# Side-chain changes in a minibinder against the Pichia cyclin-dependent kinases regulatory subunit

The target is the cyclin-dependent kinases regulatory subunit from Pichia, possibly a single domain of it.

Target sequence: MQDLQQEQAQAQEQAKAQAQAQAQAQLQRHQQQHPSHYGASQVPRPKPLTPQERERIFAYRDKYYYSPRYADDDYEYRHVALPRDMLKIIPSDFFDESGTFKILLEDEWRSQLGITQSLGWVHYGCHAPEPHILLFRKPKN

Starting minibinder, 67 residues: SADEKLLDAIYSNPELFKAYMEVIADAYSKGKKGQAKIAKEGSRYDFRKMFKKFPELEELYEKLKKQ

Modelled complex:
Amino acid sequence: MQDLQQEQAQAQEQAKAQAQAQAQAQLQRHQQQHPSHYGASQVPRPKPLTPQERERIFAYRDKYYYSPRYADDDYEYRHVALPRDMLKIIPSDFFDESGTFKILLEDEWRSQLGITQSLGWVHYGCHAPEPHILLFRKPKN
Amino acid sequence: SADEKLLDAIYSNPELFKAYMEVIADAYSKGKKGQAKIAKEGSRYDFRKMFKKFPELEELYEKLKKQ
Repeated sequence: MQDLQQEQAQAQEQAKAQAQAQAQAQLQRHQQQHPSHYGASQVPRPKPLTPQERERIFAYRDKYYYSPRYADDDYEYRHVALPRDMLKIIPSDFFDESGTFKILLEDEWRSQLGITQSLGWVHYGCHAPEPHILLFRKPKN
Repeated sequence: SADEKLLDAIYSNPELFKAYMEVIADAYSKGKKGQAKIAKEGSRYDFRKMFKKFPELEELYEKLKKQ
């Protein structure tokens, strides 16, 4: 009885991790091809967190890592690494059907996930090998 | 699996974790060239940069690959 439950839980975690990695690579490729056309409003929005979910998630805020800014010719960038364990407690509707983060609107990453940074940052993907690392960019002008 | 075990070691050590985050930032700061290398190589690009700073980490990784 316990052996079967452990095997099923392990299989679920492995499948979720694989789906997250595959979906993130696909989303990054799609965003690279169609950045001006791709928008977060084209997918169903995650529901607002319950007070209990928010309390549990916000307890992690001290452990978020905010990178220094970096840039190319078009954008400034920053990545924010969430603790890996946090992926287990974020409600599933923050992820698409393949298990990777939806492209989050400002309220969703700022107010719901507690990521704090200046105005103008746009979530556009994650670091594909490690999908708990969210990528943000803002236009230079 | 060796990649996952190496990442576990990096994430469990604050000095290694901070250095790893800086390696990722440096890769993306190279613009489209850096993004292309990450897409092509995944974590292996980042690992090579880490091994230059922490040669003992490369020794650990080679041992993990032999298991």

The target's site combines strand residues His79, Ala81, Ile133 and Leu135 with helical Arg84. One loop region supplies Tyr65, Ser67, Pro68 and Tyr70, and another His127, Pro129, Glu130 and His132. All structures and binding outcomes here are predictions, with no experimental measurements behind them.

Each design changes one binder residue in the reference, the best design so far, and is compared with it. The starting minibinder is the first reference.

## Design 1: Tyr28→Trp

Following Tyr28→Trp, the binder is predicted to bind more weakly. On helix 2, Tyr28 rests against target Tyr70, His127 and Leu135 and hydrogen-bonds to His127. The tryptophan variant cannot be placed reliably, so a poor fit of the larger ring is only an inference.

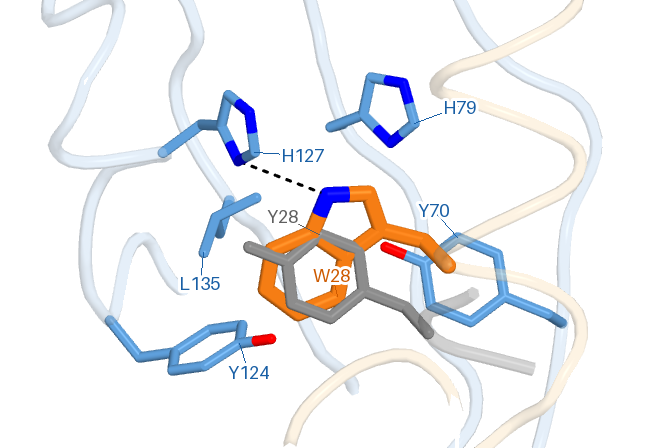
Tyr28→Trp, with the old side chain gray, the new one orange, and target Tyr70, His79, Tyr124, His127 and Leu135 blue. These views use one predicted model apiece and draw its polar contacts as dashes; the text goes by what most predictions agree on, which may be fewer bonds.

## Design 2: Ala25→Leu

Were the binder to take on Ala25→Leu, the expected result would be improved binding. Alanine on helix 2 meets only target Tyr70, while leucine also reaches Pro68. Covering more nonpolar surface plausibly outweighs the costs: binder Met21 and Ile24 lose their contacts with target His79, and binder Asp46 now lies near the similarly charged target Glu130. This design becomes the reference.

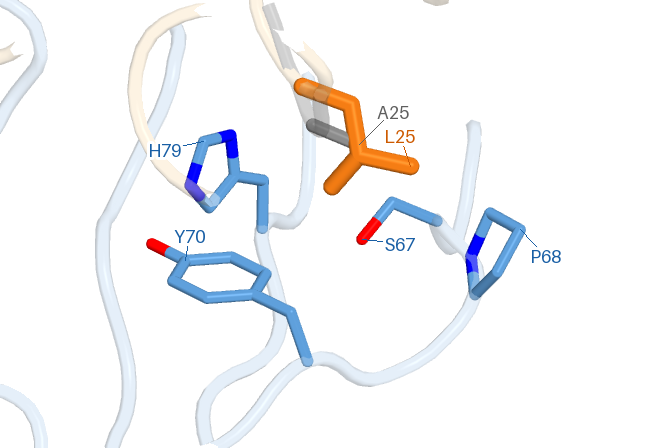
Ala25→Leu beside target Ser67, Pro68, Tyr70 and His79.

## Design 3: Ile24→Asn

Under Ile24→Asn, modelled binding is worse. Ile24, on helix 2, leans on target His127; asparagine instead hydrogen-bonds to target His79 and His127. These bonds may not repay the lost packing and the cost of taking an amide out of water.

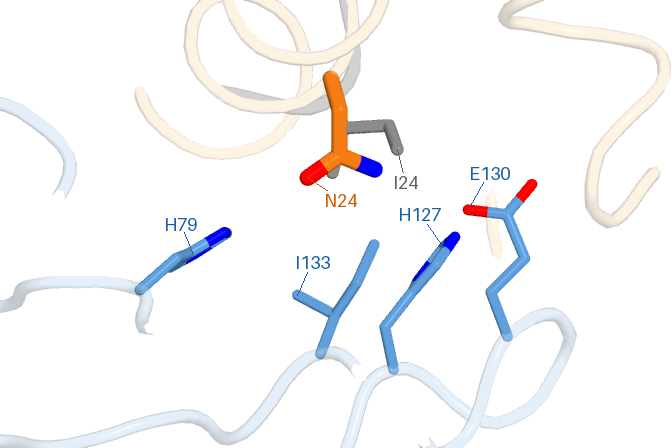
Ile24→Asn with target His79, His127, Glu130 and Ile133.

## Design 4: Glu4→Tyr

Glu4→Tyr: a worse binder, by prediction. Either side chain at this helix 1 position only grazes target Arg84, so local contacts do not explain the result. Farther away, binder Ile24 parts from target His127, and binder Ser29 from target Tyr70.

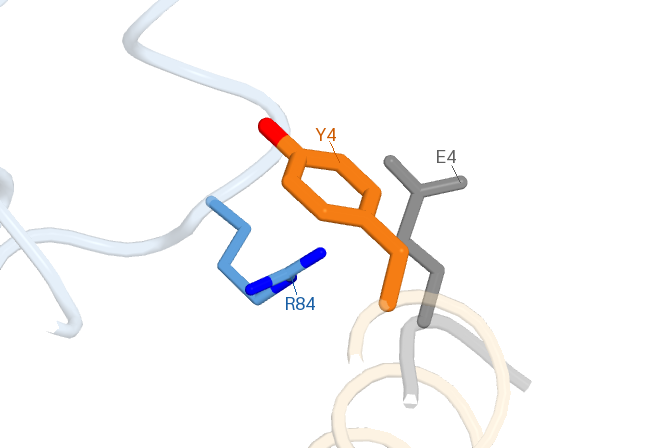
Glu4→Tyr near target Arg84.

## Design 5: Ile24→Glu

Under Ile24→Glu, computed affinity goes down sharply. No dependable bound arrangement emerges. A carboxylate is probably costly where isoleucine covers target His127, particularly with the target's acidic Glu130 nearby.

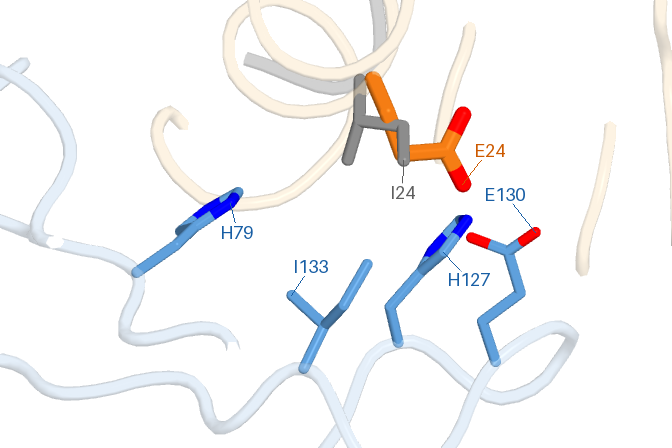
Ile24→Glu laid onto the reference pose, with target His79, His127, Glu130 and Ile133.

## Design 6: Tyr28→Gln

Our calculations indicate that Tyr28→Gln disfavors complex formation. In the current reference, the ring sits among target Tyr70, His79, His127 and Leu135. Glutamine keeps the His127 hydrogen bond but loses packing against both histidines, although binder Ile24 regains target His79. The hydrogen bond apparently cannot stand in for the ring's broad surface.

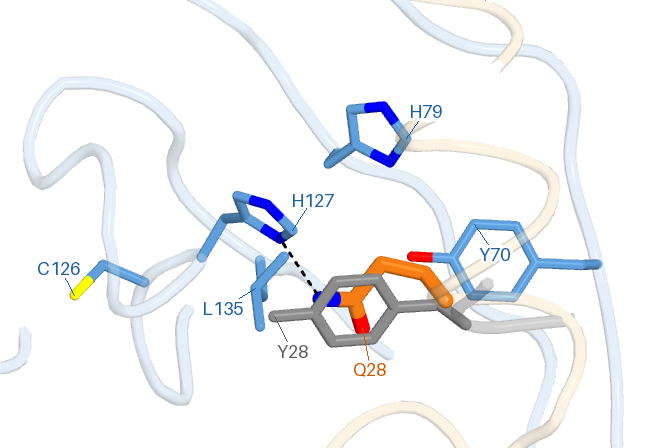
Tyr28→Gln among target Tyr70, His79, Cys126, His127 and Leu135.

## Design 7: Ile24→Leu

Following Ile24→Leu, the binder is expected to hold the target more weakly. Both isomers lie against target His127, so the contacts leave the difference unexplained. Isoleucine's branching may simply fit better.

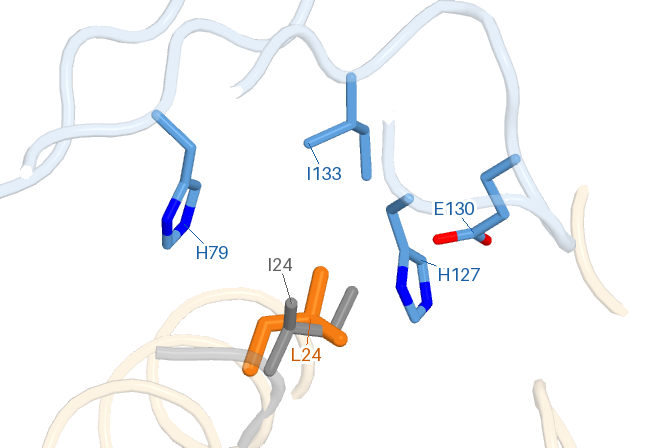
Ile24→Leu with target His79, His127, Glu130 and Ile133.

## Design 8: Tyr20→Ala

Were the binder to take on Tyr20→Ala, the predicted result would be a large loss of binding. From helix 2, Tyr20 lies along target Glu130 and hydrogen-bonds to it. Alanine has neither ring nor hydroxyl, which may be why the model finds no convincing complex.

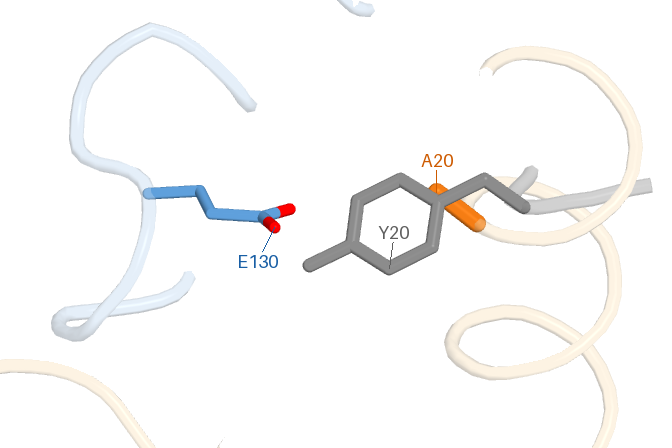
Tyr20→Ala beside target Glu130.

## Design 9: Tyr11→Asn

Under Tyr11→Asn, computed binding is worse. Tyr11, on helix 1, contacts target Arg84 and His132 and hydrogen-bonds to the latter. Asparagine retains only Arg84, suggesting it is too short to span both. Elsewhere, binder Ile24 gains target His79 while binder Ser29 loses target Tyr70.

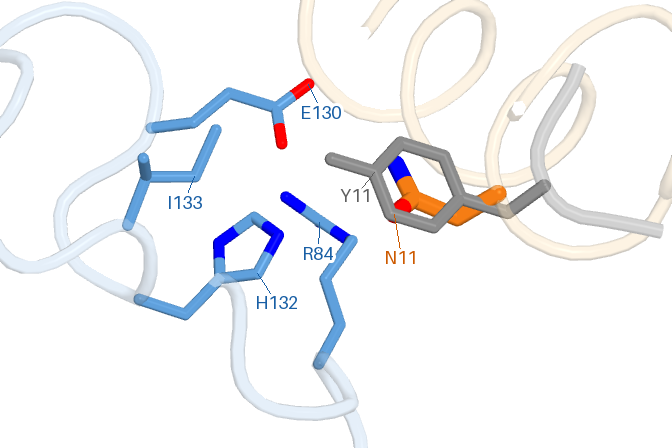
Tyr11→Asn with target Arg84, Glu130, His132 and Ile133.

## Design 10: Asp8→Arg

Asp8→Arg: a far worse binder in the model. Asp8, on helix 1, forms a salt bridge with target Arg84. Reversing the charge presumably turns attraction into repulsion, though the variant's placement is too uncertain to show this.

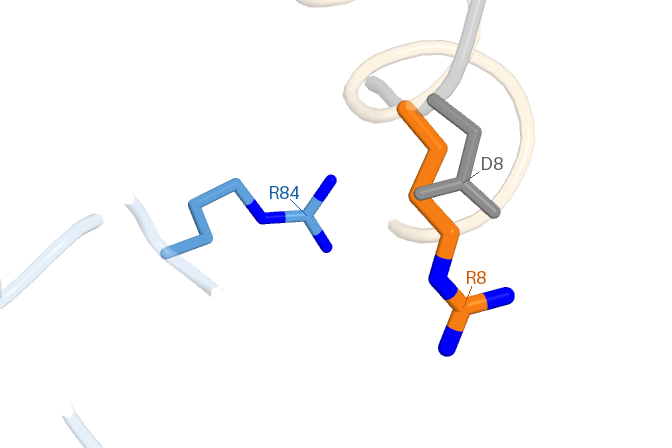
Asp8→Arg laid onto the reference pose, with target Arg84.

## Design 11: Tyr20→Arg

Under Tyr20→Arg, predicted affinity goes down. Arginine forms a salt bridge with target Glu130, touches target Pro129 and hydrogen-bonds to its backbone. However, the binder sits differently and the ring's packing against Glu130 is gone, which may cost more than the new bonds return.

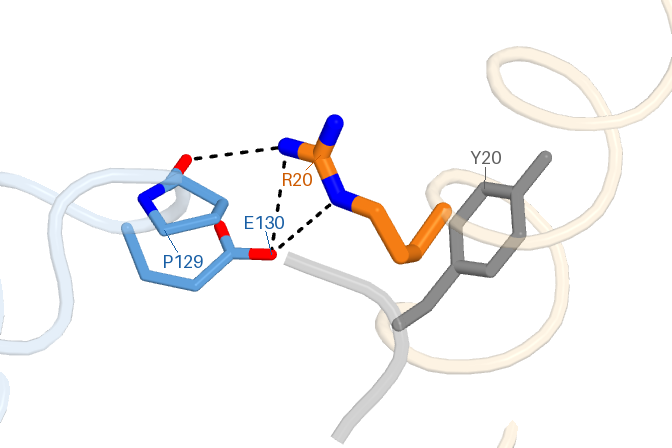
Tyr20→Arg with target Pro129 and Glu130, the old binder laid onto the new pose.

## Design 12: Tyr28→Lys

Our calculations indicate that Tyr28→Lys makes complex formation less favorable. Lysine preserves the contacts with target Tyr70, His127 and Leu135, hydrogen bond included, but misses His79. Binder Ile24 picks up that histidine, and binder Ser29 leaves target Tyr70. As with glutamine, a flexible chain seems a poor substitute for the rigid ring.

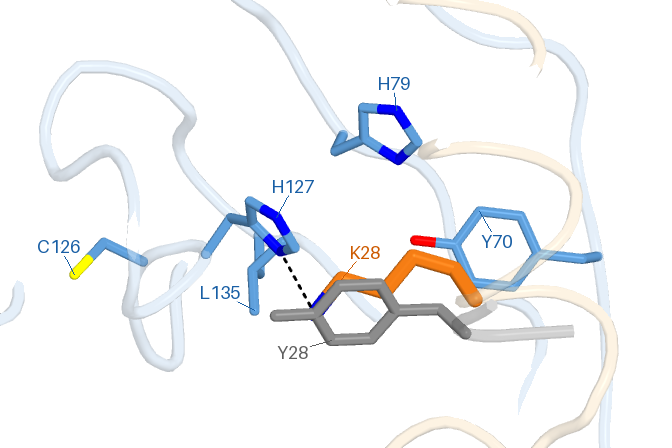
Tyr28→Lys among target Tyr70, His79, Cys126, His127 and Leu135.

## Design 13: Asp46→Leu

Following Asp46→Leu, the binder is predicted to bind much more strongly. On helix 4, Asp46 hydrogen-bonds to target His127 but brings a negative charge close to target Glu130. Leucine gives up the bond and only brushes His127, so relief of repulsion is a likelier cause than new local packing. Binder Leu25 also gains contact with target Ser67. This design, carrying Leu25 and Leu46, becomes the reference.

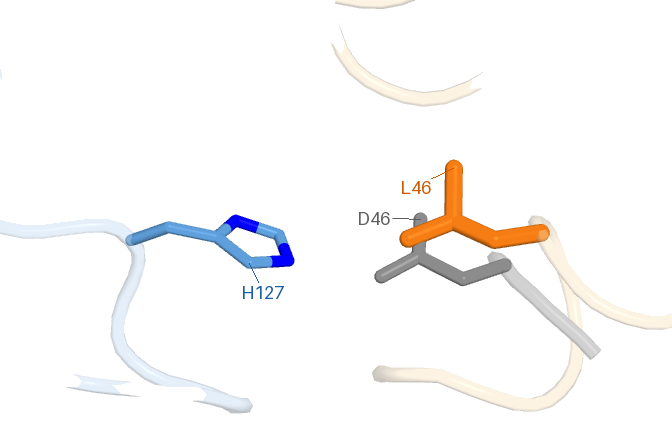
Asp46→Leu beside target His127.

## Design 14: Tyr11→Glu

Were the binder to take on Tyr11→Glu, a large loss of binding would be expected. In this reference, Tyr11 contacts target Arg84 and His132 and hydrogen-bonds to target Glu130 and His132. The variant gives no trustworthy structure of the complex. Losing the ring and placing an acid beside Glu130 could both contribute.

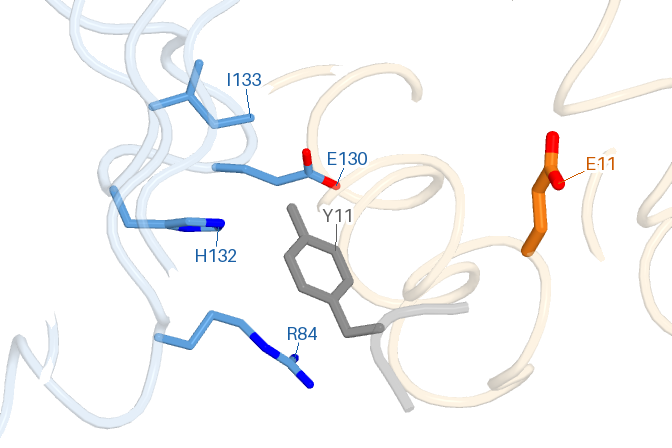
Tyr11→Glu laid onto the reference pose, with target Arg84, Glu130, His132 and Ile133.

## Design 15: Met21→Gln

Under Met21→Gln, modelled binding is far worse. Met21, on helix 2, nestles against target Tyr65 and Ile133. Glutamine keeps Tyr65 but trades Ile133 for a hydrogen bond to target His79. Binder Ile24 shifts from target His127 to His79, while binder Leu25 and Tyr28 lose target Ser67 and His79, respectively. A polar amide appears to unsettle this hydrophobic patch.

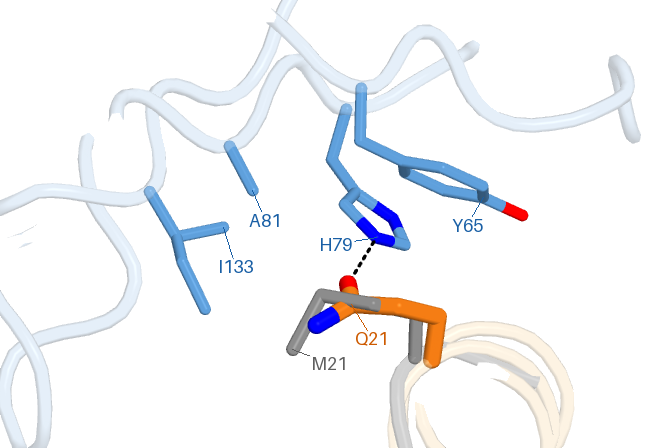
Met21→Gln with target Tyr65, His79, Ala81 and Ile133.

## Design 16: Ser43→Ala

Ser43→Ala: a much poorer binder, as computed. Ser43, on helix 4, makes only marginal contact with target Pro129 and Glu130, yet the variant cannot be positioned with confidence. The contacts do not account for so large an effect.

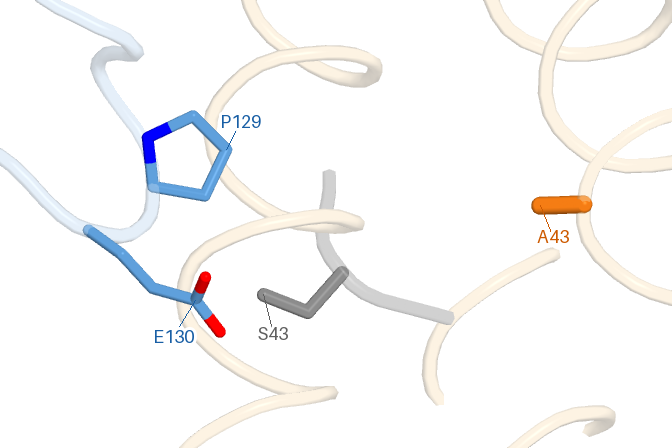
Ser43→Ala laid onto the reference pose, with target Pro129 and Glu130.

## The resulting design

The best overall is design 13, Ala25→Leu/Asp46→Leu. It is predicted to bind far better than the starting minibinder, and its interface is modelled with confidence.

Final sequence: SADEKLLDAIYSNPELFKAYMEVILDAYSKGKKGQAKIAKEGSRYLFRKMFKKFPELEELYEKLKKQ

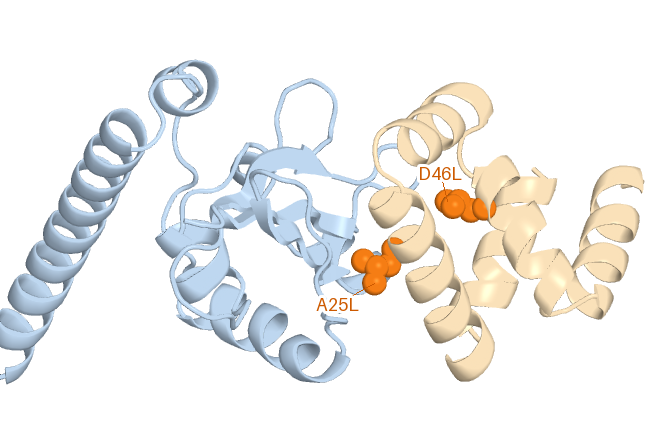
The whole final complex, with the target pale blue, the binder pale orange, and the side chains from Ala25→Leu/Asp46→Leu as orange spheres.

## What this target wants from a binder

The predictions favor nonpolar and aromatic packing along binder helix 2: methionine at 21 against target Tyr65 and Ile133, isoleucine at 24 against His127, and leucine at 25 across Ser67, Pro68, Tyr70 and His79. At binder position 28, tyrosine combines broad packing with a hydrogen bond to target His127 and is preferred to tryptophan, glutamine and lysine.

Around target Glu130, they favor neutral hydrogen-bond donors, binder Tyr11 and Tyr20, and uncharged leucine over aspartate at 46. They also favor keeping binder Asp8 opposite target Arg84 and, for unclear reasons, binder Ser43. Binder Leu7, Phe17, Ser29 and Ile38 contribute contacts but remain untested.

The predictions argue against acids near target Glu130, a positive charge facing target Arg84, and trading close packing for extra polar bonds at binder positions 20, 21 and 24.